Side-chain edits in a minibinder directed at HesB

The target was the Fe-S cluster assembly protein HesB from Bacilli.

Target sequence: MNITNEAIDFMKDALVEEEIKSVRICTEAGCCGPTLGLIVAAPEATDDVKDFNGLTFAVANDAEAMAENVTLDVESTEDGVSLVLRGLQQTC

Starting minibinder sequence: MKFKFAEIFLRDEKTKEYFFKWKVFDENGNFIQRFSQYFDKNGNVLRYSKPIKYKDEVIKQINRLMKKRKFKSFKEYLGKFGKYQ

Modelled complex:
């Protein structure tokens, strides 16, 4: 899974008031099958963990295949800024 | 007054609650506030983490934003990320 510097900074800022500085990418049920979700949680034993200068980023084992070619990025629009998953295939 | 937003959608693993962490800016990009908005599994708002400045207008614009972003409601958004056994 690829993560832009903008996405790292966005997540760090989003967690500034939180005690936990760790997020997990995991599989979630979607309207048309599994998709990826982001949760505020400590890493689990089987996660693929990376540290980005104070942000712990974990990819759940069952999400690794889906996340392989996905980039976590920031998208700016006229109405604001959001965290997005680029390259995630959706069947719906 | 027109606002700009930054948001991240998260789930608390311990409580199983879904929530947005919102940052609100004025139209010139000046920071106004942060707050979290929590939901049950059906997409109903449970609570906010703190009082919201300009609450009625902020919530109105958030709802409009979520309709633009491929979601017609917070309930539909939670349905894509929150369906869970």
């Amino acid at each position: 899974m690829n993560i832009t510097n903008e996405a790292i900074d966005f997540m760090k800022d989003a967690l500034v008031e939180e005690e936990i500085k760790s997020v997990r990418i995991c599989t979630e049920a979607g309207c048309c099958g599994p998709t990826l979700g982001l949760i505020v949680a400590a890493p689990e034993a089987t996660d693929d963990v990376k540290d980005f200068n104070g942000l712990t980023f974990a990819v759940a084992n069952d999400a690794e295949a889906m996340a392989e070619n996905v980039t976590l990025d920031v998208e700016s629009t006229e109405d604001g800024v959001s965290l997005v998953l680029r390259g995630l295939q959706q069947t719906c | 007054m027109k606002f700009k937003f930054a948001e991240i959608f998260l789930r608390d693993e311990k409580t199983k609650e879904y929530f947005f962490k919102w940052k609100v800016f004025d139209e010139n990009g000046n920071f106004i506030q942060r707050f979290s908005q929590y939901f049950d599994k059906n997409g109903n708002v449970l609570r906010y983490s703190k009082p919201i400045k300009y609450k009625d207008e902020v919530i109105k614009q958030i709802n409009r934003l979520m309709k633009k972003r491929k979601f017609k409601s917070f309930k539909e958004y939670l349905g894509k990320f929150g369906k869970y056994q």

All structures and effects on binding were predicted by computer, and none was measured.

1. The first candidate combined the binder edits E7→Q, L10→Y, K68→L and F81→I. In the binder's first strand, E7 had formed a backbone hydrogen bond with target V81, and L10 had rested against target L38 and V40. K68 had made a salt bridge with target D79, while F81 had grazed target L36. Predicted binding was far weaker, and the starting design was retained. The candidate could not be placed reliably on the target. Tyrosine may have been too bulky at position 10, but its effect could not be separated from the others.

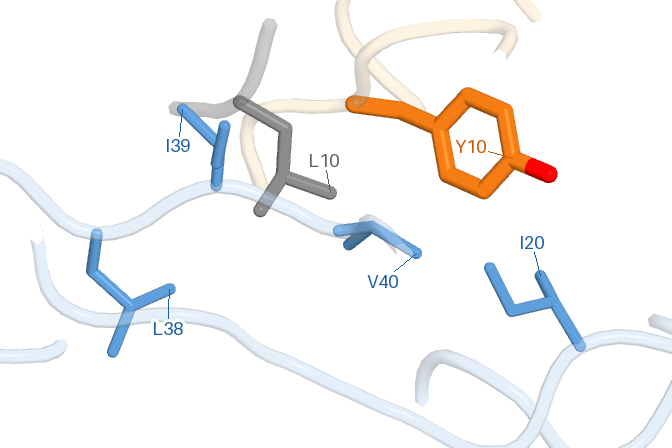
Binder edit L10→Y, with the old side chain in gray, the new one in orange and target I20, L38, I39 and V40 in blue. Each close-up shows one of several predicted models, with close polar atoms joined by dashes; some don't hold up in repeat predictions, and the text doesn't count them.

2. The single edit K21→R replaced a lysine in the binder's second strand that had contacted target A14 and formed a salt bridge with target E18. Predicted affinity decreased sharply relative to the starting design, and no dependable binding mode emerged. Because arginine preserved the positive charge, the size or shape of the side chain probably also mattered beside this target helix.

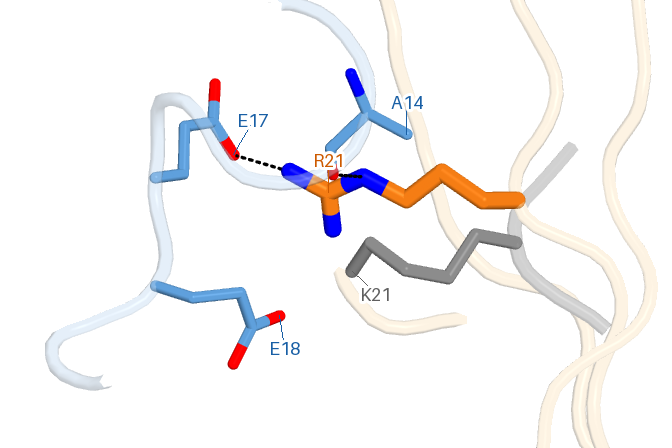
Binder edit K21→R with target A14, E17 and E18.

3. The edits D12→I, L65→I, R69→K and K83→L were made together. Binder L65, in the first helix, had leaned on target D79. D12 had only brushed target V40, R69 had lain loosely near target T77 and G80 to S82, and K83 had lacked a consistent partner. The set was predicted to be very damaging to the starting design. With no reliable model of the complex, the loss could not be traced to any one edit.

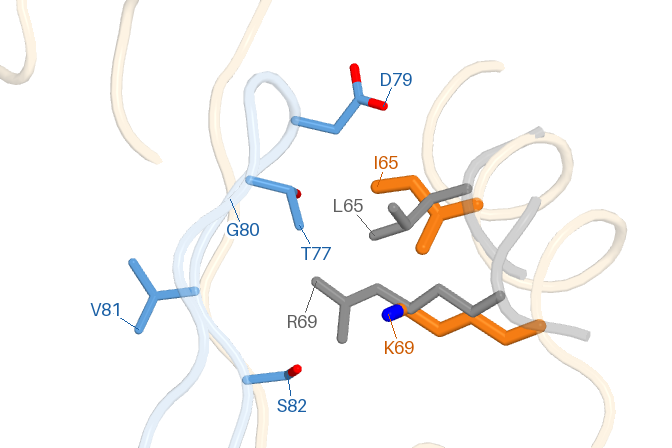
Binder edits R69→K and L65→I, laid onto the earlier pose, with target T77, D79, G80, V81 and S82.

4. This candidate carried F5→M, I8→H, K21→Y and K83→D. The backbone of binder F5 had paired with target D79 and V81, I8 had sat against target L38 and L83, and K21 had engaged target A14 and E18. K83 had made no lasting contact. Computed binding went down steeply from that of the starting design, and the binder's position became uncertain. A polar histidine between two leucines and the removal of the K21 charge were both plausible causes.

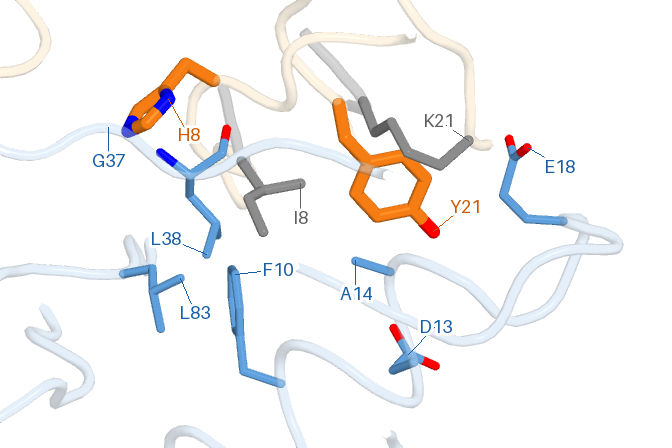
Binder edits I8→H and K21→Y, laid onto the earlier pose, with target residues including F10, A14, E18, L38 and L83.

5. The edit D12→R reversed the charge of a residue in the binder's first strand that had made only marginal contact with target V40. Predicted affinity increased, and the candidate became the best design so far. R12 formed a salt bridge with target E18, and binder R11 gained a backbone hydrogen bond to target L38, although binder K23 lost its packing against target D13. A positive side chain probably suited this acidic neighborhood better than aspartate had.

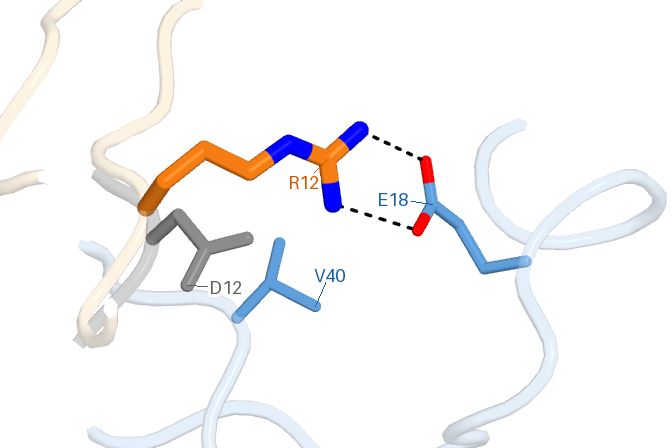
Binder edit D12→R with target E18 and V40.

6. The design containing R12 next received E7→P, K23→N, E76→D and the reversion R12→D. Binder E7 had made backbone hydrogen bonds with target V81 and L83 and had touched target S82. R12 and K23 had formed salt bridges with target E18 and D13, respectively, whereas E76 had lacked a regular partner. These edits were predicted to impair binding severely, and no credible complex was obtained. Proline lacks an amide hydrogen and could have disrupted strand pairing, while the loss of two positive charges may have added to the cost.

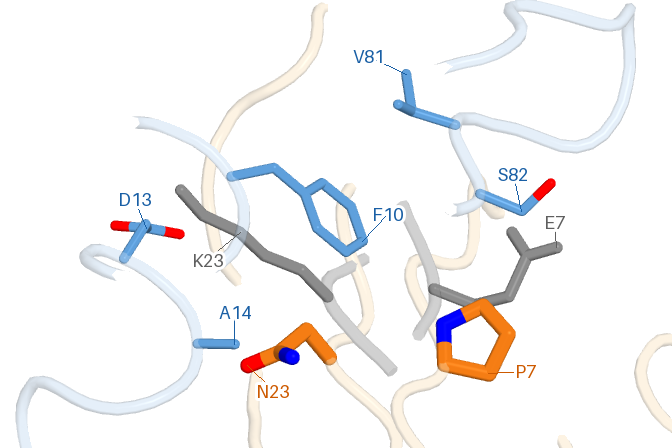
Binder edits E7→P and K23→N with target F10, D13, A14, V81 and S82.

7. The edit F81→Y added a hydroxyl to a binder loop residue that had skimmed target T35, L36 and G37. It was predicted to be tolerated, with about the same binding as the best design so far, and was not carried forward. Y81 had no persistent target contact, while binder I8 gained packing against target F10. The ring at position 81 appeared to be peripheral to the interface.

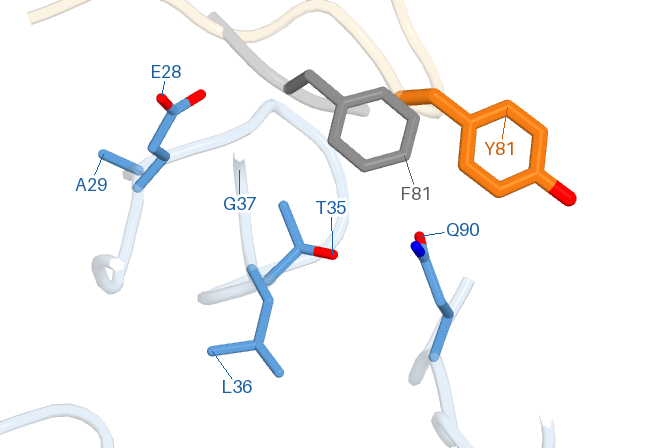
Binder edit F81→Y with target residues including T35, L36 and G37.

8. In the binder's first strand, F9→I replaced an aromatic residue that had only lightly touched target L38. Predicted binding was much weaker than for the best design so far, and the candidate had no well-defined position on the target. So slight an original contact did not explain the loss, although the ring may have supported the binder's own fold.

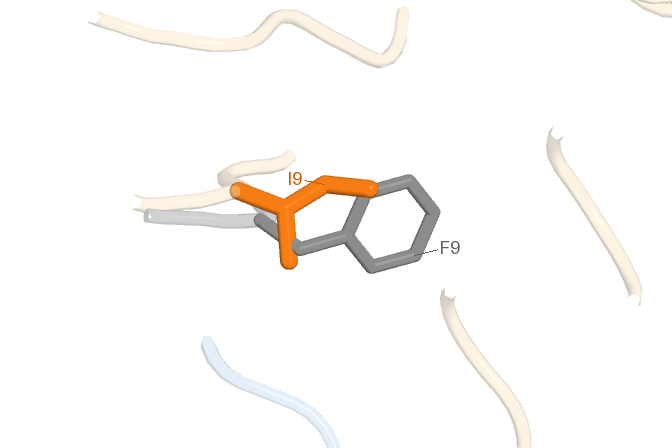
Binder edit F9→I, with no target residue close enough to be drawn.

9. The edit K21→E put an acid in place of the binder lysine that had met target A14 and E18. Computed binding went down markedly, and the complex could not be modelled with confidence. Glutamate would have exchanged the salt bridge to target E18 for repulsion. Together with K21→R, this suggested that the site depended on both the charge and the shape of lysine.

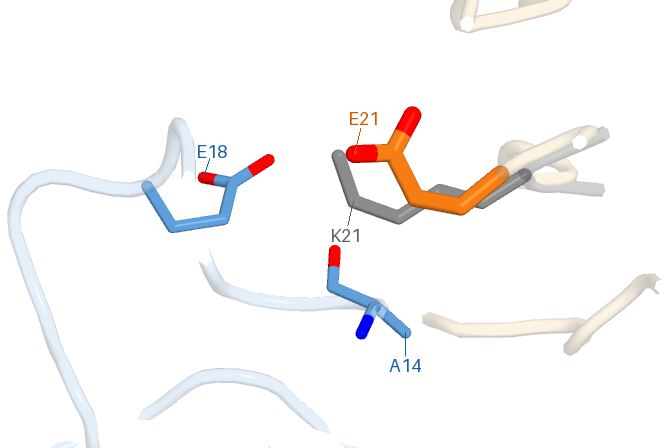
Binder edit K21→E with target A14 and E18.

10. The next candidate combined K21→N, K23→W, K50→Y and L65→H. The three binder lysines had formed salt bridges with target E18, D13 and E17, respectively, and L65 had contacted target D79. A large decrease in predicted affinity followed, with no trustworthy arrangement of the two chains. Removing so much positive charge opposite an acidic stretch was a likely cause, although the individual contributions were unresolved.

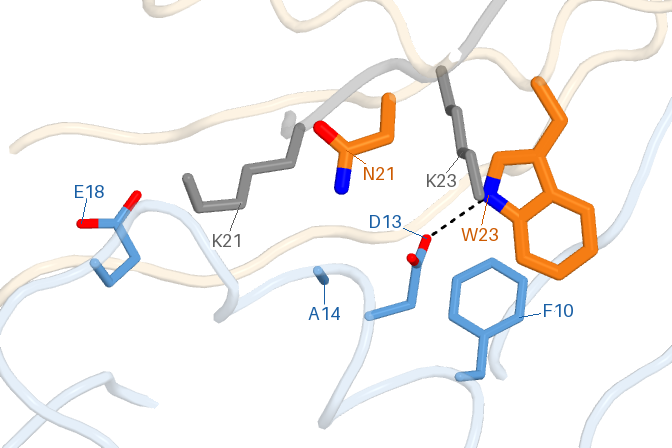
Binder edits K21→N and K23→W with target F10, D13, A14 and E18.

11. The edit E13→L altered a binder loop residue that had rested on target A41, close to the like charge of target E44. It was predicted to be strongly damaging, and no reliable bound structure resulted. The contacts offered no clear explanation, since removing a charge near another acid might have been expected to help.

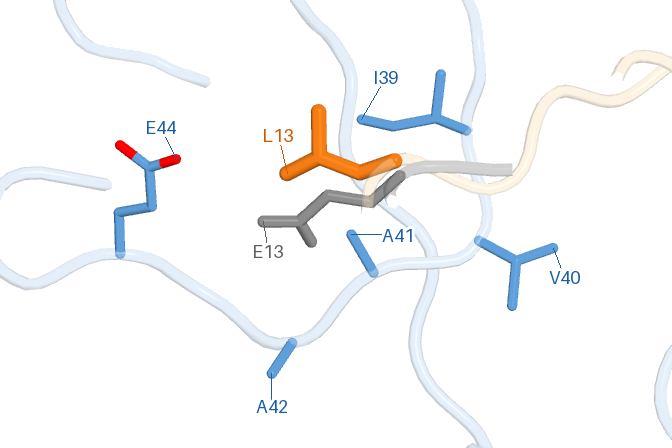
Binder edit E13→L with target I39, V40, A41, A42 and E44.

12. With L10→W, a large aromatic side chain replaced the binder leucine lying against target L38 and V40. Predicted binding became far weaker than for the best design so far, and the binder's placement was unresolved. This hydrophobic site probably had too little room for a rigid ring, a reading consistent with the earlier candidate containing L10→Y.

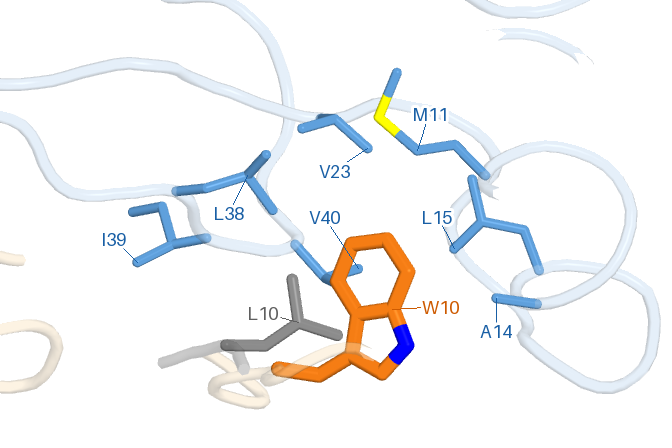
Binder edit L10→W with target residues including M11, L15, V23, L38 and V40.

13. The edit E7→S shortened the binder residue that had paired with the backbone of target V81 and L83 and lain against target S82. Computed binding was essentially unchanged, and the best design so far kept E7. Serine retained only the backbone hydrogen bond to target V81. The glutamate side chain therefore seemed dispensable, as might be expected at a position acting chiefly through its main chain.

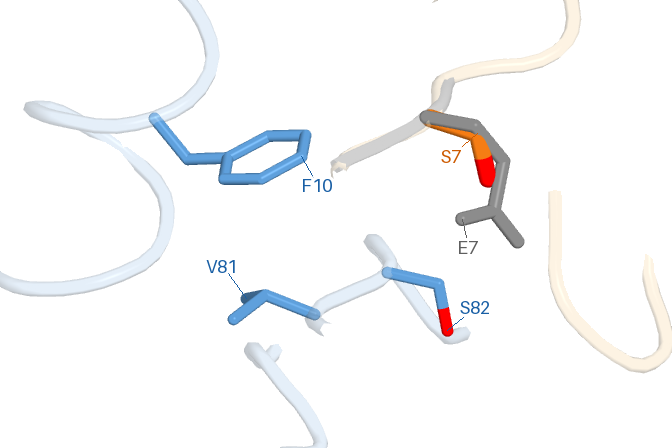
Binder edit E7→S with target F10, V81 and S82.

14. The edits L10→M, F31→Y, K75→S and Y84→F were introduced together. Of the original binder residues, only L10 had contacted the target consistently, at L38 and V40. The combination was predicted to improve binding, and all four edits joined R12 in the best design so far. The binder shifted, and M10 reached target L15 while keeping both earlier partners. Binder E7 gained a hydrogen bond to target S82, and binder Y18 and F71 settled against target E28 and E75, respectively, whereas binder R34 lost its packing with target E17. Flexible methionine may have fitted where aromatic rings could not, but it was never tested alone.

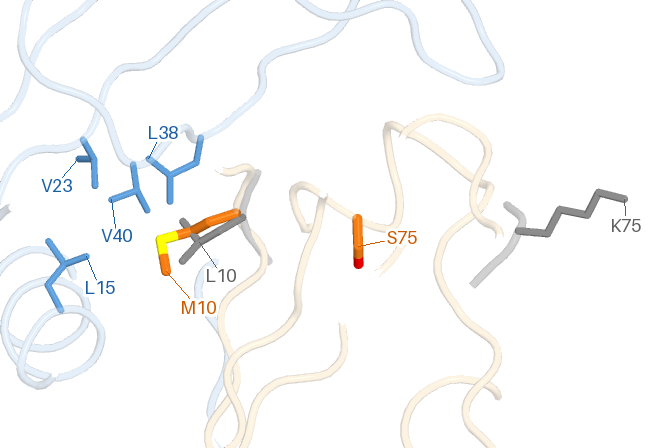
Binder edits L10→M and K75→S with target L15, V23, L38 and V40.

15. The edit A6→V enlarged a residue in the binder's first strand that had sat against target F10. Relative to the best design so far, predicted affinity decreased greatly, and no convincing complex was found. The branched valine probably crowded the target ring and may have disturbed the backbone pairing on either side.

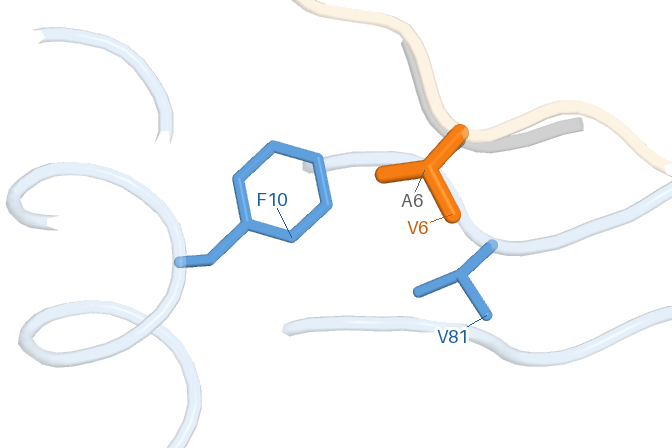
Binder edit A6→V with target F10 and V81.

16. This candidate carried R34→W, L65→R, F71→Y and F74→Y. Binder R34 had held target D13 through a salt bridge and a hydrogen bond, and L65 had grazed target D79. F71 had contacted target E75, T77 and V84, while F74, in the second helix, had nestled among target I25, L36, G37, L38, L72 and L85. The edits were predicted to impair binding greatly and were discarded. In a shifted complex, W34 lay against target F10, D13 and A14, and R65 made a salt bridge with target D79 and hydrogen bonds around it. Neither tyrosine kept a stable target contact, however, and binder K2 lost its salt bridge to target D79. The cost of burying a hydroxyl in the hydrophobic F74 site may have outweighed the new contacts, although that edit was not isolated.

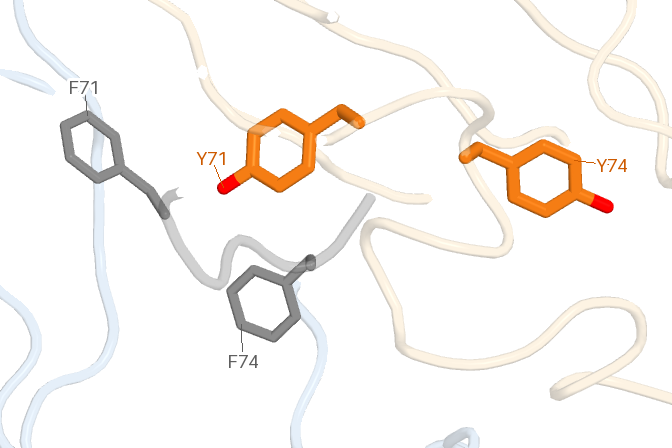
Binder edits F74→Y and F71→Y, with the old binder laid onto the new pose and no target residue close enough to be drawn.

17. The edit S73→T added a methyl group to a binder loop residue that had made glancing contact with target L83 and V84. It was predicted to be advantageous and was kept. T73 still touched these residues only lightly, along with target S82. Elsewhere, binder K4 gained contact with target D79, and binder F71 lost contact with target T77. These small differences did not clearly explain the gain, though threonine may have steadied the loop preceding F74.

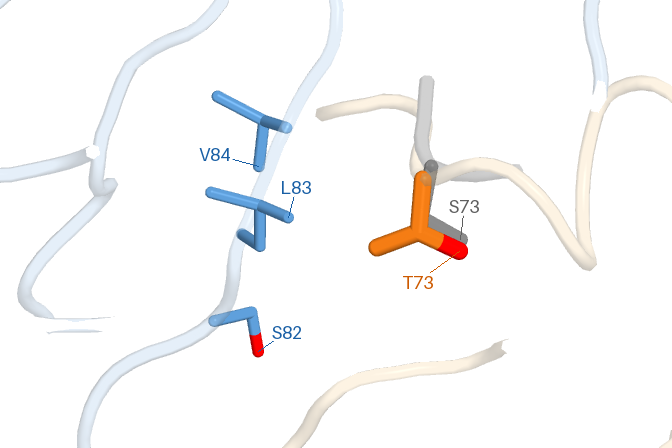
Binder edit S73→T with target S82, L83 and V84.

This last candidate was the best overall. It carried L10→M, D12→R, F31→Y, S73→T, K75→S and Y84→F, its interface was modelled with confidence, and its predicted binding was far stronger than that of the starting design.

Final minibinder sequence: MKFKFAEIFMRREKTKEYFFKWKVFDENGNYIQRFSQYFDKNGNVLRYSKPIKYKDEVIKQINRLMKKRKFKTFSEYLGKFGKFQ

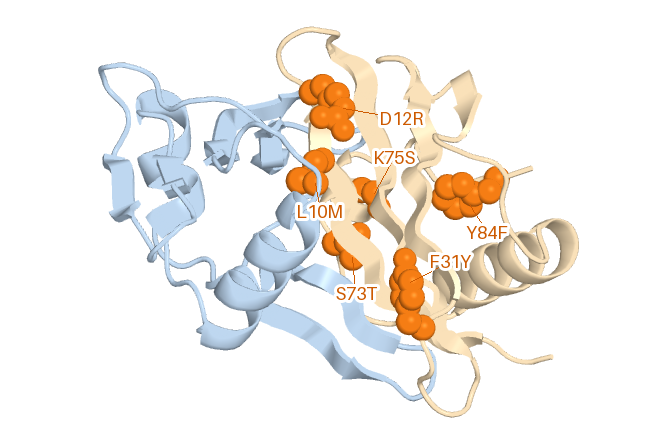
The whole final complex, with the target in pale blue, the binder in pale orange and the side chains that differ from the start as orange spheres.

Overall, the predictions favored a binder whose first strand paired with the target backbone, through F5 and E7 at target D79, V81 and L83, and through R11 at target L38 and V40. Along this strand they favored a small A6 against target F10, a hydrophobic I8 against target L38 and L83, and leucine or methionine at position 10. A further hydrophobic region centered on binder F74, among target I25, L36, L38, L72, L83 and L85, with binder F71, Y77 and L78 alongside. The roles of I8 and this region were inferred from modelled contacts and, in part, from combined edits.

Around these contacts, the predictions favored positive binder residues facing the target's acids: R12 and K21 at E18, K23 and R34 at D13, R11 at E28, and K2 and K68 at D79. Single edits supported arginine at position 12 and specifically lysine at position 21. They argued against valine at binder position 6, tryptophan at 10 and, for less evident reasons, isoleucine at 9 and leucine at 13. Combined edits also cautioned, with less certainty, against proline in the pairing strand, polar groups at positions 8 and 74, and removal of the lysines facing the acidic stretch from target D13 to E18.